Biochemist: The target is a DUF6415 family natural product biosynthesis protein from Streptomyces: MNHDDSLFSTDSHTLRRLLAALGRTDQAALPVDLLTIAHTVEQALARRLDLPERAWVDITTTKLRGHVHLLLREDLGDTDAPPARAVHREAYALLDPRVRPGPDTPPFTAYEHLRALAAVAESLTALYRSHRTGKER

The starting minibinder is: SEEEEEEEVSEEEEEEVEELKELFEILKAAREDFEPIREGPGGEEALEQFILSFLREAMGLSKEELRRLLRILLRRQERAEQ

Predicted structure:
């Protein structure tokens, strides 16, 4: 339908859009709502006796994917430091579209993915807070 | 433009451009998985930034290195589309 507007295509229109967006990466920061992120992480990591409903798992996975993406755009300090590098690598591994839970994904596997994503979001949030505290000095 | 510099593309950069194209194919094959990012905070801009961050991390590139590779790819694509 909208093949010419696909951000995943290598047509010239898409490449121009991505180049323009790249120029904005450091300057066009989107709002980061740390309280909402922390709350979502807490819910995903809560101890449970039963698997949550699959619909809730999928919705929460969607929220956390968005949160992780926003955190990865932020200036998190020295991302070449080994702990930060490891967290970033794990984040991009979990955001890989090939590992995203789909309709055929077993419920437990989808829940395990959600918890892994939440753990990464928690780590990225900590890096974000630590960098912001140092920067305010 | 008559003053446009011809970019020299090294053999290493040729390999990097091909890797970049492969990453785009991976993203394109799974594009429906990204609809939630577009629907989440930041909308289309969030998706653009995700793609750029994914490419940079997957290839171990700085912002300027990715910009250079994208410019090379864009120029080739523009020639192919003529």
């Amino acid at each position: 339908m909208n093949h010419d507007d696909s951000l995943f295509s290598t047509d010239s229109h898409t490449l121009r859009r991505l180049l323009a967006a790249l120029g904005r990466t450091d300057q066009a920061a989107l709002p980061v709502d740390l309280l909402t992120i922390a709350h979502t992480v807490e819910q995903a990591l809560a101890r449970r006796l039963d698997l949550p409903e699959r619909a809730w798992v999928d919705i929460t996975t969607t929220k956390l994917r968005g949160h992780v993406h926003l955190l990865l755009r932020e200036d998190l300090g020295d991302t070449d430091a080994p702990p930060a590098r490891a967290v970033h690598r794990e984040a991009y591994a979990l955001l890989d579209p090939r590992v995203r839970p789909g309709p055929d994904t077993p419920p437990f596997t989808a829940y395990e993915h959600l918890r892994a994503l939440a753990a990464v979001a928690e780590s990225l949030t900590a890096l974000y807070r630590s960098h912001r505290t140092g920067k305010e000095r | 433009s008559e003053e446009e510099e011809e970019e020299e593309v090294s053999e290493e950069e040729e390999e990097e451009v091909e890797e970049l194209k492969e990453l785009f194919e991976i993203l394109k094959a799974a594009r429906e998985d990204f609809e939630p990012i577009r629907e989440g905070p930041g909308g289309e801009e969030a998706l653009e930034q995700f793609i750029l961050s994914f490419l940079r991390e997957a290839m171990g590139l700085s912002k300027e290195e990715l910009r250079r590779l994208l410019r090379i790819l864009l120029r080739r694509q523009e020639r192919a589309e003529q």

Structural biologist: All structures and binding outcomes here are predictions from modeled complexes, not measurements.

Biochemist: The first trial is A30Y, in the binder's first helix, where alanine makes no steady target contact. Is it expected to enhance or reduce affinity?

Structural biologist: Expected to enhance it greatly, so this becomes the template, the best design so far. Y30 packs against target A55 and D58 and hydrogen-bonds to D58. The binder shifts, bringing its D33 and F34 onto target A55, and F34 onto I59 too. Tyrosine probably anchors a patch that alanine cannot reach.

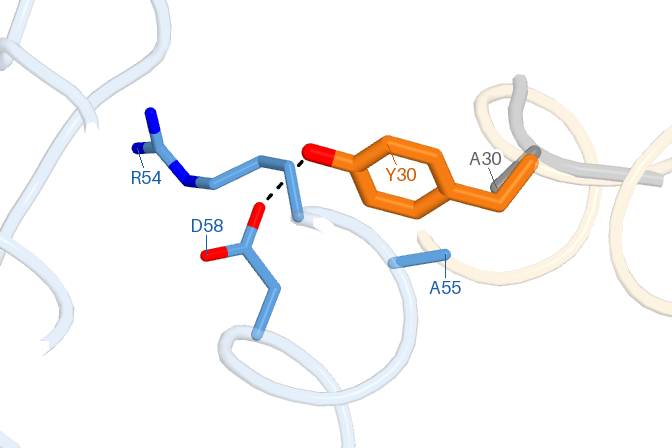
A30Y near target R54, A55 and D58, with the old side chain gray, the new one orange and target residues blue. The close-ups each come from a single predicted structure, whose polar contacts are dashed; the description keeps to bonds found in a majority of the models.

Biochemist: Next is E7G+K28E+E57Q+L74A. E7 has no steady partner, K28 grazes target F8, E57 meets target T36, K63 and H67, and L74 covers target S12, L15, R16 and L19. Is binding diminished?

Structural biologist: Yes, sharply, in the prediction, so the template stays. G7 remains free and E28 packs on target F8, but Q57 only skims the surface and A74 keeps just target L15 and R16. Lost charge and hydrophobic bulk could both contribute.

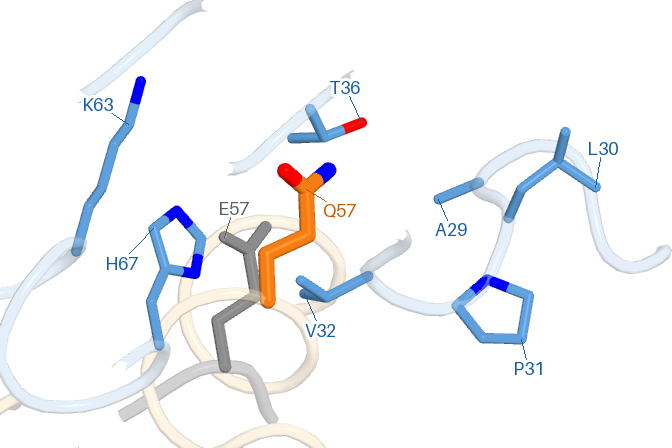
E57Q with target T36, K63 and H67.

Biochemist: Take E35R+F54M+G60A+E81N. E35 brushes target F8, F54 rests on target I59, T62 and K63, G60 skims target P31 and L70, and E81 hydrogen-bonds to target S12. Claim: this binds better. Agree or disagree?

Structural biologist: Disagree; it is predicted to bind far worse. No reliable arrangement emerges, so contacts cannot identify the culprit.

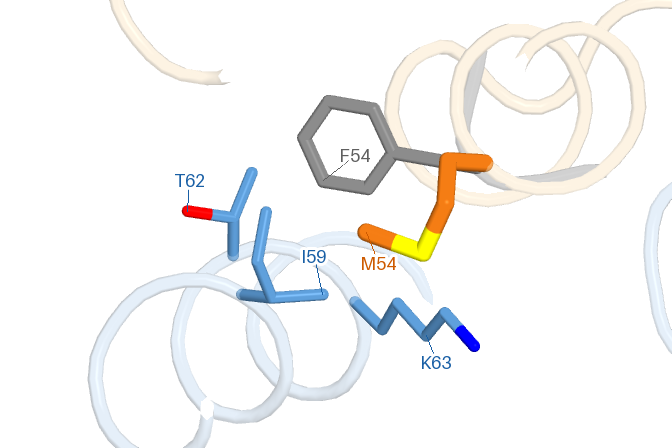
F54M with target I59, T62 and K63.

Biochemist: L23V+R38E+E57Y+E81Y replaces E57 and E81 again, plus L23, lightly touching target T62, and R38, grazing target D5 through L7. Would it be preferred?

Structural biologist: No, the template is predicted to bind much better. The variant's placement is uncertain, though glutamate near target D5 could be repulsive.

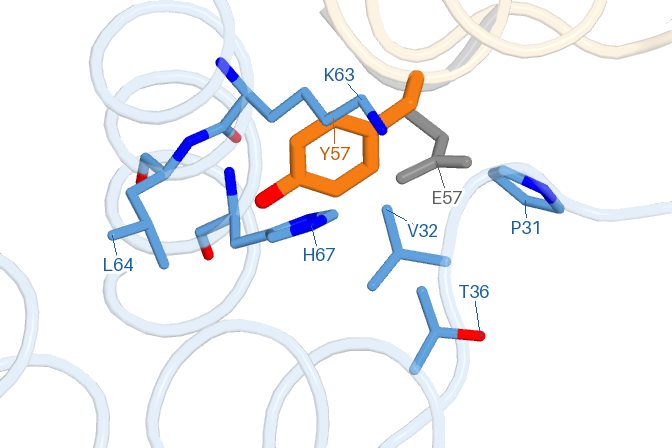
E57Y with target T36, K63 and H67.

Biochemist: In the binder's second helix, R56 just brushes target A28, L30 and P31. Is R56D neutral?

Structural biologist: No, it's predicted to be detrimental. D56 has no steady partner, and despite new contacts elsewhere, binder Y30 loses target D58. The charge reversal may disturb how the binder sits.

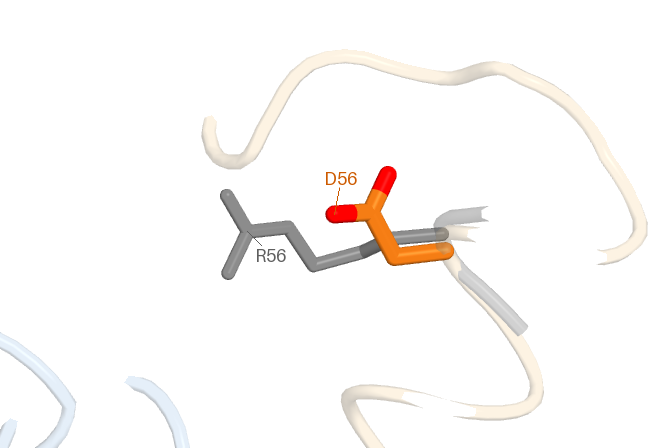
R56D, with no target residue close enough to draw.

Biochemist: Consider L23I+I26V+L61F+E78D. L23 grazes target T62, I26 target I59, T62 and R100, and L61 target P31, while E78 forms a salt bridge with target R16. How does it stack up?

Structural biologist: Far behind the template in predicted binding, with no dependable pose. The shorter aspartate might miss target R16, but that is conjecture.

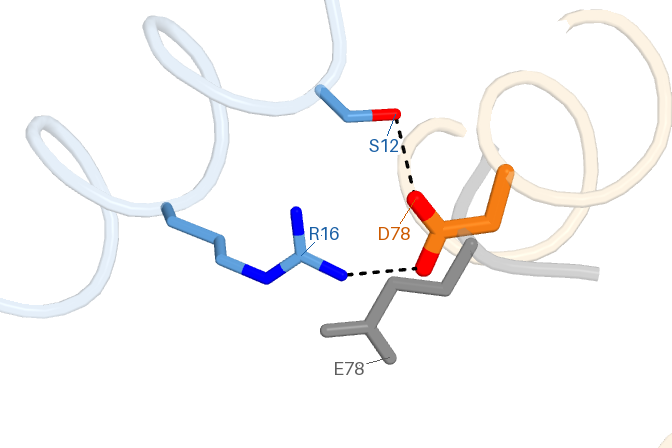
E78D with target S12 and R16.

Biochemist: Y30W replaces the tyrosine that engages target A55 and D58. Should that enhance or reduce affinity?

Structural biologist: It is expected to reduce it greatly. W30 finds no steady contact, and binder F34 leaves target A55. Aromaticity alone seems insufficient; the bulkier ring probably cannot place a hydrogen-bond donor where tyrosine does.

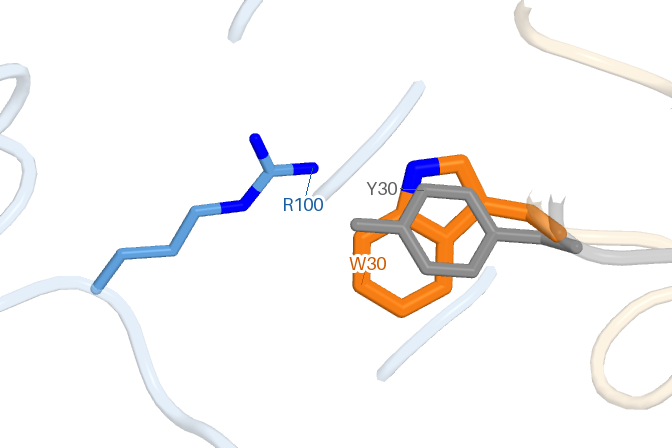
Y30W with target R100.

Biochemist: In R31W+L52F+L66W+R71W, R31 starts against target F8, L52 against target L18, A21 and L22, L66 against target L22, and R71 against target L19. Is binding diminished?

Structural biologist: Yes, heavily, by prediction. The complex cannot be modeled with confidence; the added rings may crowd surfaces that already fit.

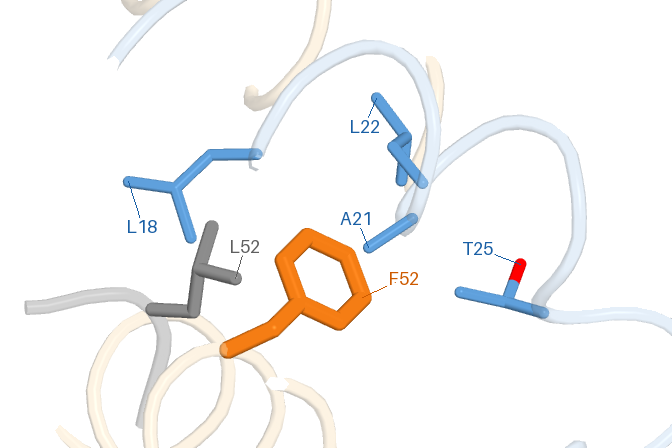
L52F with target L18, A21, L22 and T25.

Biochemist: Now E44H+F54L+E57Q+K63V. E44 pairs with target R17, and F54 and E57 flank target K63. The binder's own K63 packs on target L22 and Q27 and hydrogen-bonds to the T25 backbone. I claim this binds better. Agree?

Structural biologist: Disagree; predicted binding is much worse. H44 trades the salt bridge for a hydrogen bond, L54 disengages, Q57 moves to target L70, and V63 meets target L22 and D26 without the backbone bond. Several supports seem to weaken together.

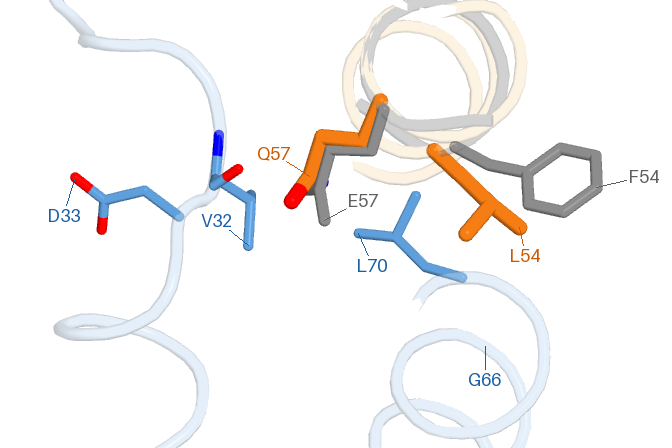
E57Q+F54L with target V32, D33, G66 and L70.

Biochemist: F24Y+I51N+K63L+L74P alters binder K63 and L74 again, along with F24, on target T10, L15 and L18, and I51, on target L7, F8 and L18. Is it preferable?

Structural biologist: No, predictions strongly favor the template, and the variant has no trustworthy pose. Polar groups may suit this hydrophobic patch poorly, and proline could break the binder's third helix.

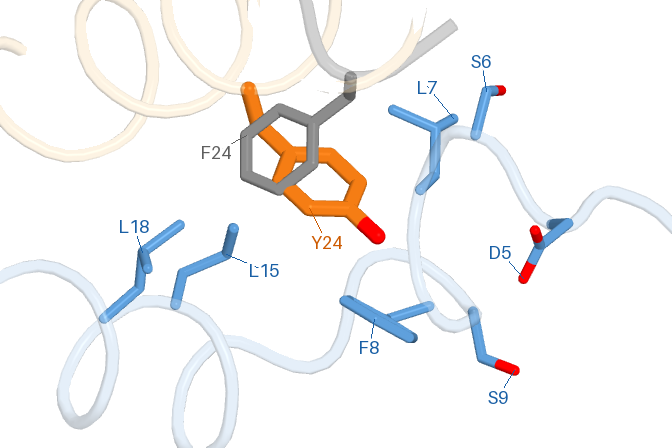
F24Y with target F8, L15 and L18.

Biochemist: In Y30L+D33V+G60M+E78Y, Y30 and D33 start on target A55, Y30 also bonding to D58. G60 skims target P31 and L70, and E78 pairs with target R16. Is this neutral?

Structural biologist: No, it's predicted to be very detrimental. L30 packs on target A55 and I59 but cannot hydrogen-bond, V33 disengages, and Y78 gives up the salt bridge. M60 reaches target G66, H69 and L70, apparently without compensating.

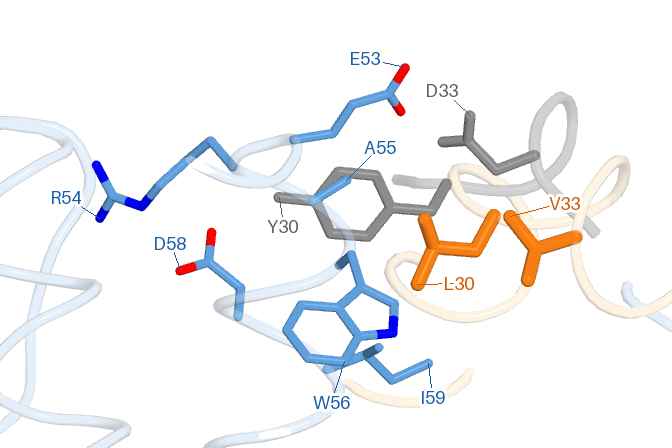
Y30L+D33V with target A55, D58 and I59.

Biochemist: Binder A58 sits against target T62. How does A58V compare with the template?

Structural biologist: Far behind, as modeled. V58 only grazes that threonine, and binder Y30 loses target D58. The branched side chain may be too bulky here, and valine also favors helices less.

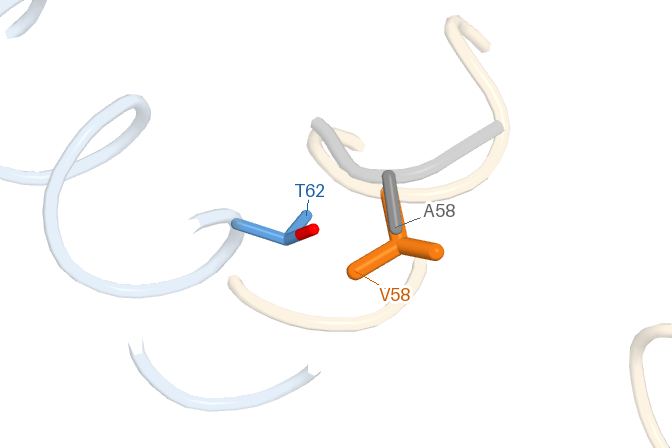
A58V with target T62.

Biochemist: Next, L27V+K28I+R38L+E57I. L27 packs on target F8, K28 brushes it, R38 skims target D5 through L7, and E57 meets target T36, K63 and H67. Enhancing or reducing?

Structural biologist: Expected to be strongly reducing. V27 and I28 pack on target F8 and L38 grazes it, but I57 moves to target L70. The binder shifts and its Y30 leaves target D58, so extra hydrophobicity seems a poor substitute for polar contacts.

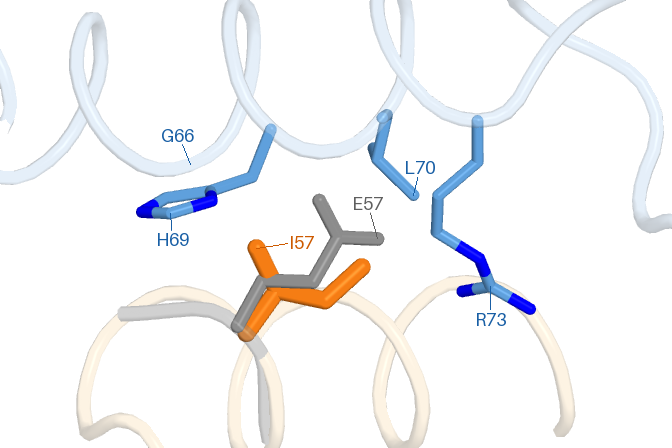
E57I with target G66, H69, L70 and R73.

Biochemist: With K28M+Y30G+E44R+L52I, the old partners are target F8, lightly, for K28; A55 and D58 for Y30; R17 for E44; and L18, A21 and L22 for L52. Is binding diminished?

Structural biologist: Yes, the predicted loss is large. M28 packs on target F8 and S9, but G30 hardly reaches target A55, and I52 loses target L18. R44 pairs with target D5 yet lies beside R17, which probably repels it.

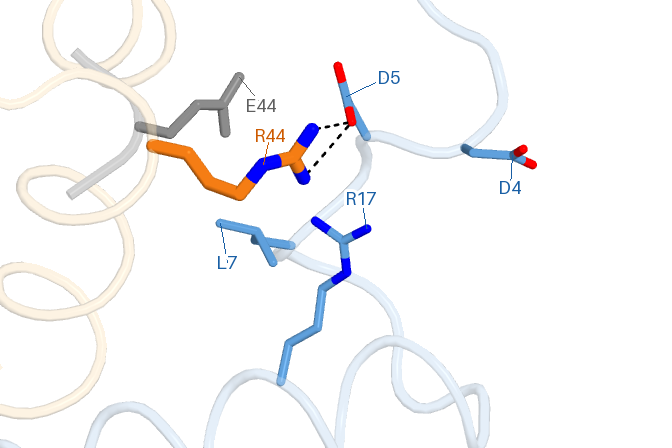
E44R with target D5, L7 and R17.

Biochemist: Take L27Q+R38Y+R71K+E81D. L27 lies on target F8, R38 grazes target D5 through L7, R71 lies on target L19, and E81 bonds to target S12 and its backbone. Claim: it's a better binder.

Structural biologist: Disagree; it is computed to bind far worse. Q27 and K71 keep their partners, Y38 has none, and D81 loses the backbone bond. The binder shifts, separating its Y30 from target D58, which these local differences don't readily explain.

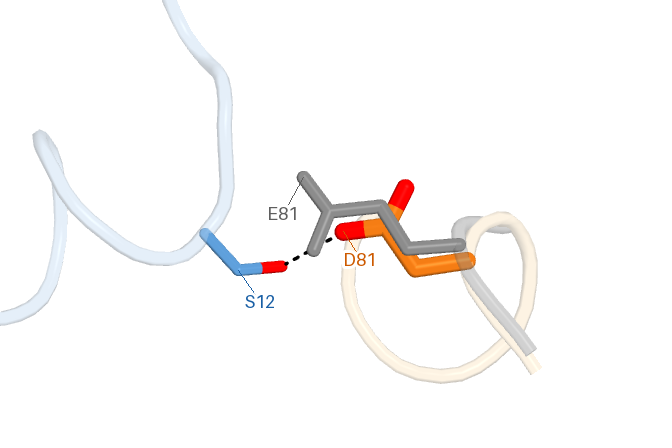
E81D with target S12.

Biochemist: Now K28E+Y30H+L55F+K63R. K28 brushes target F8, Y30 holds target A55 and D58, L55 has no steady partner, and binder K63 meets target L22, T25 and Q27. Would this be preferred?

Structural biologist: Yes, it is predicted to bind better and becomes the template. H30 preserves tyrosine's packing and hydrogen bond, while R63 bonds to the backbone of target L22 and G23. E28 grazes target S6 and F8, and F55 target L18. Binder F24 also gains target F8 and S9, and R38 bonds to the target D5 backbone. Arginine's several donors may help, but no change can be credited alone.

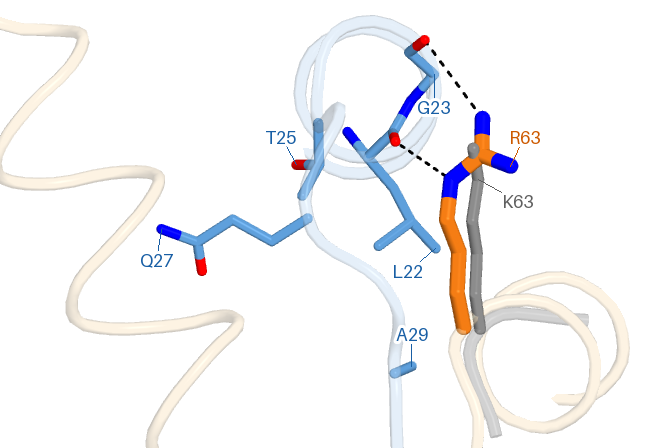
K63R with target L22, G23, T25 and Q27.

Biochemist: On that template comes F24M+E28D+E57N+L66I. F24 spans target F8 through T10, L15 and L18, E28 grazes target S6 and F8, E57 packs on target T36 and K63 and bonds to H67, and L66 rests on target L22. Is this neutral?

Structural biologist: No, it's predicted to be severely detrimental. D28 packs on target F8, but M24 keeps only target T10 and L15, N57 disengages, and I66 scarcely reaches target L22. The binder shifts and its H30 loses both partners, plausibly because packing loosens at several sites.

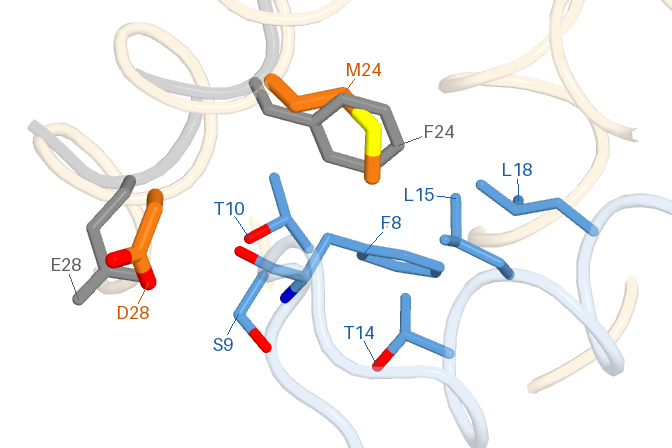
F24M+E28D with target F8, T10, L15 and L18.

Biochemist: Which design is best overall?

Structural biologist: The one carrying K28E+A30H+L55F+K63R, predicted to bind far better than the start: SEEEEEEEVSEEEEEEVEELKELFEILEAHREDFEPIREGPGGEEALEQFILSFFREAMGLSREELRRLLRILLRRQERAEQ

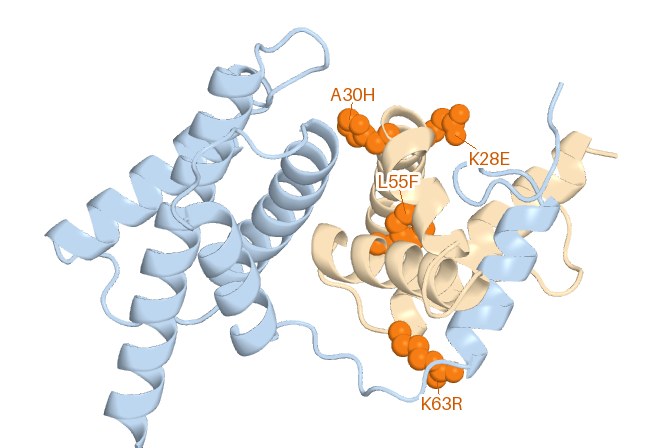
The final complex, with the target pale blue, the binder pale orange and side chains differing from the start as orange spheres.

Biochemist: What does this target want from a binder?

Structural biologist: The predictions favor a ring at binder position 30 that packs on target A55 and hydrogen-bonds to D58, as tyrosine and histidine do. Nearby, they favor binder F34 and F54 on target I59, and a small residue at binder position 58 against target T62.

The target's hydrophobic stretch from L7 to L22 is covered by binder F24, L27, L47, I51, L52, L66, L70, L73 and L74. Around it, binder glutamates 44, 48 and 78 pair with target arginines, E57 and E81 hydrogen-bond to target H67 and S12, and R63 bonds to target backbone. These roles are less certain, since those positions change only in groups or not at all.

The predictions argue most directly against binder Y30W, R56D and A58V, and more tentatively against stripping those glutamates or resizing the hydrophobic side chains that already fit.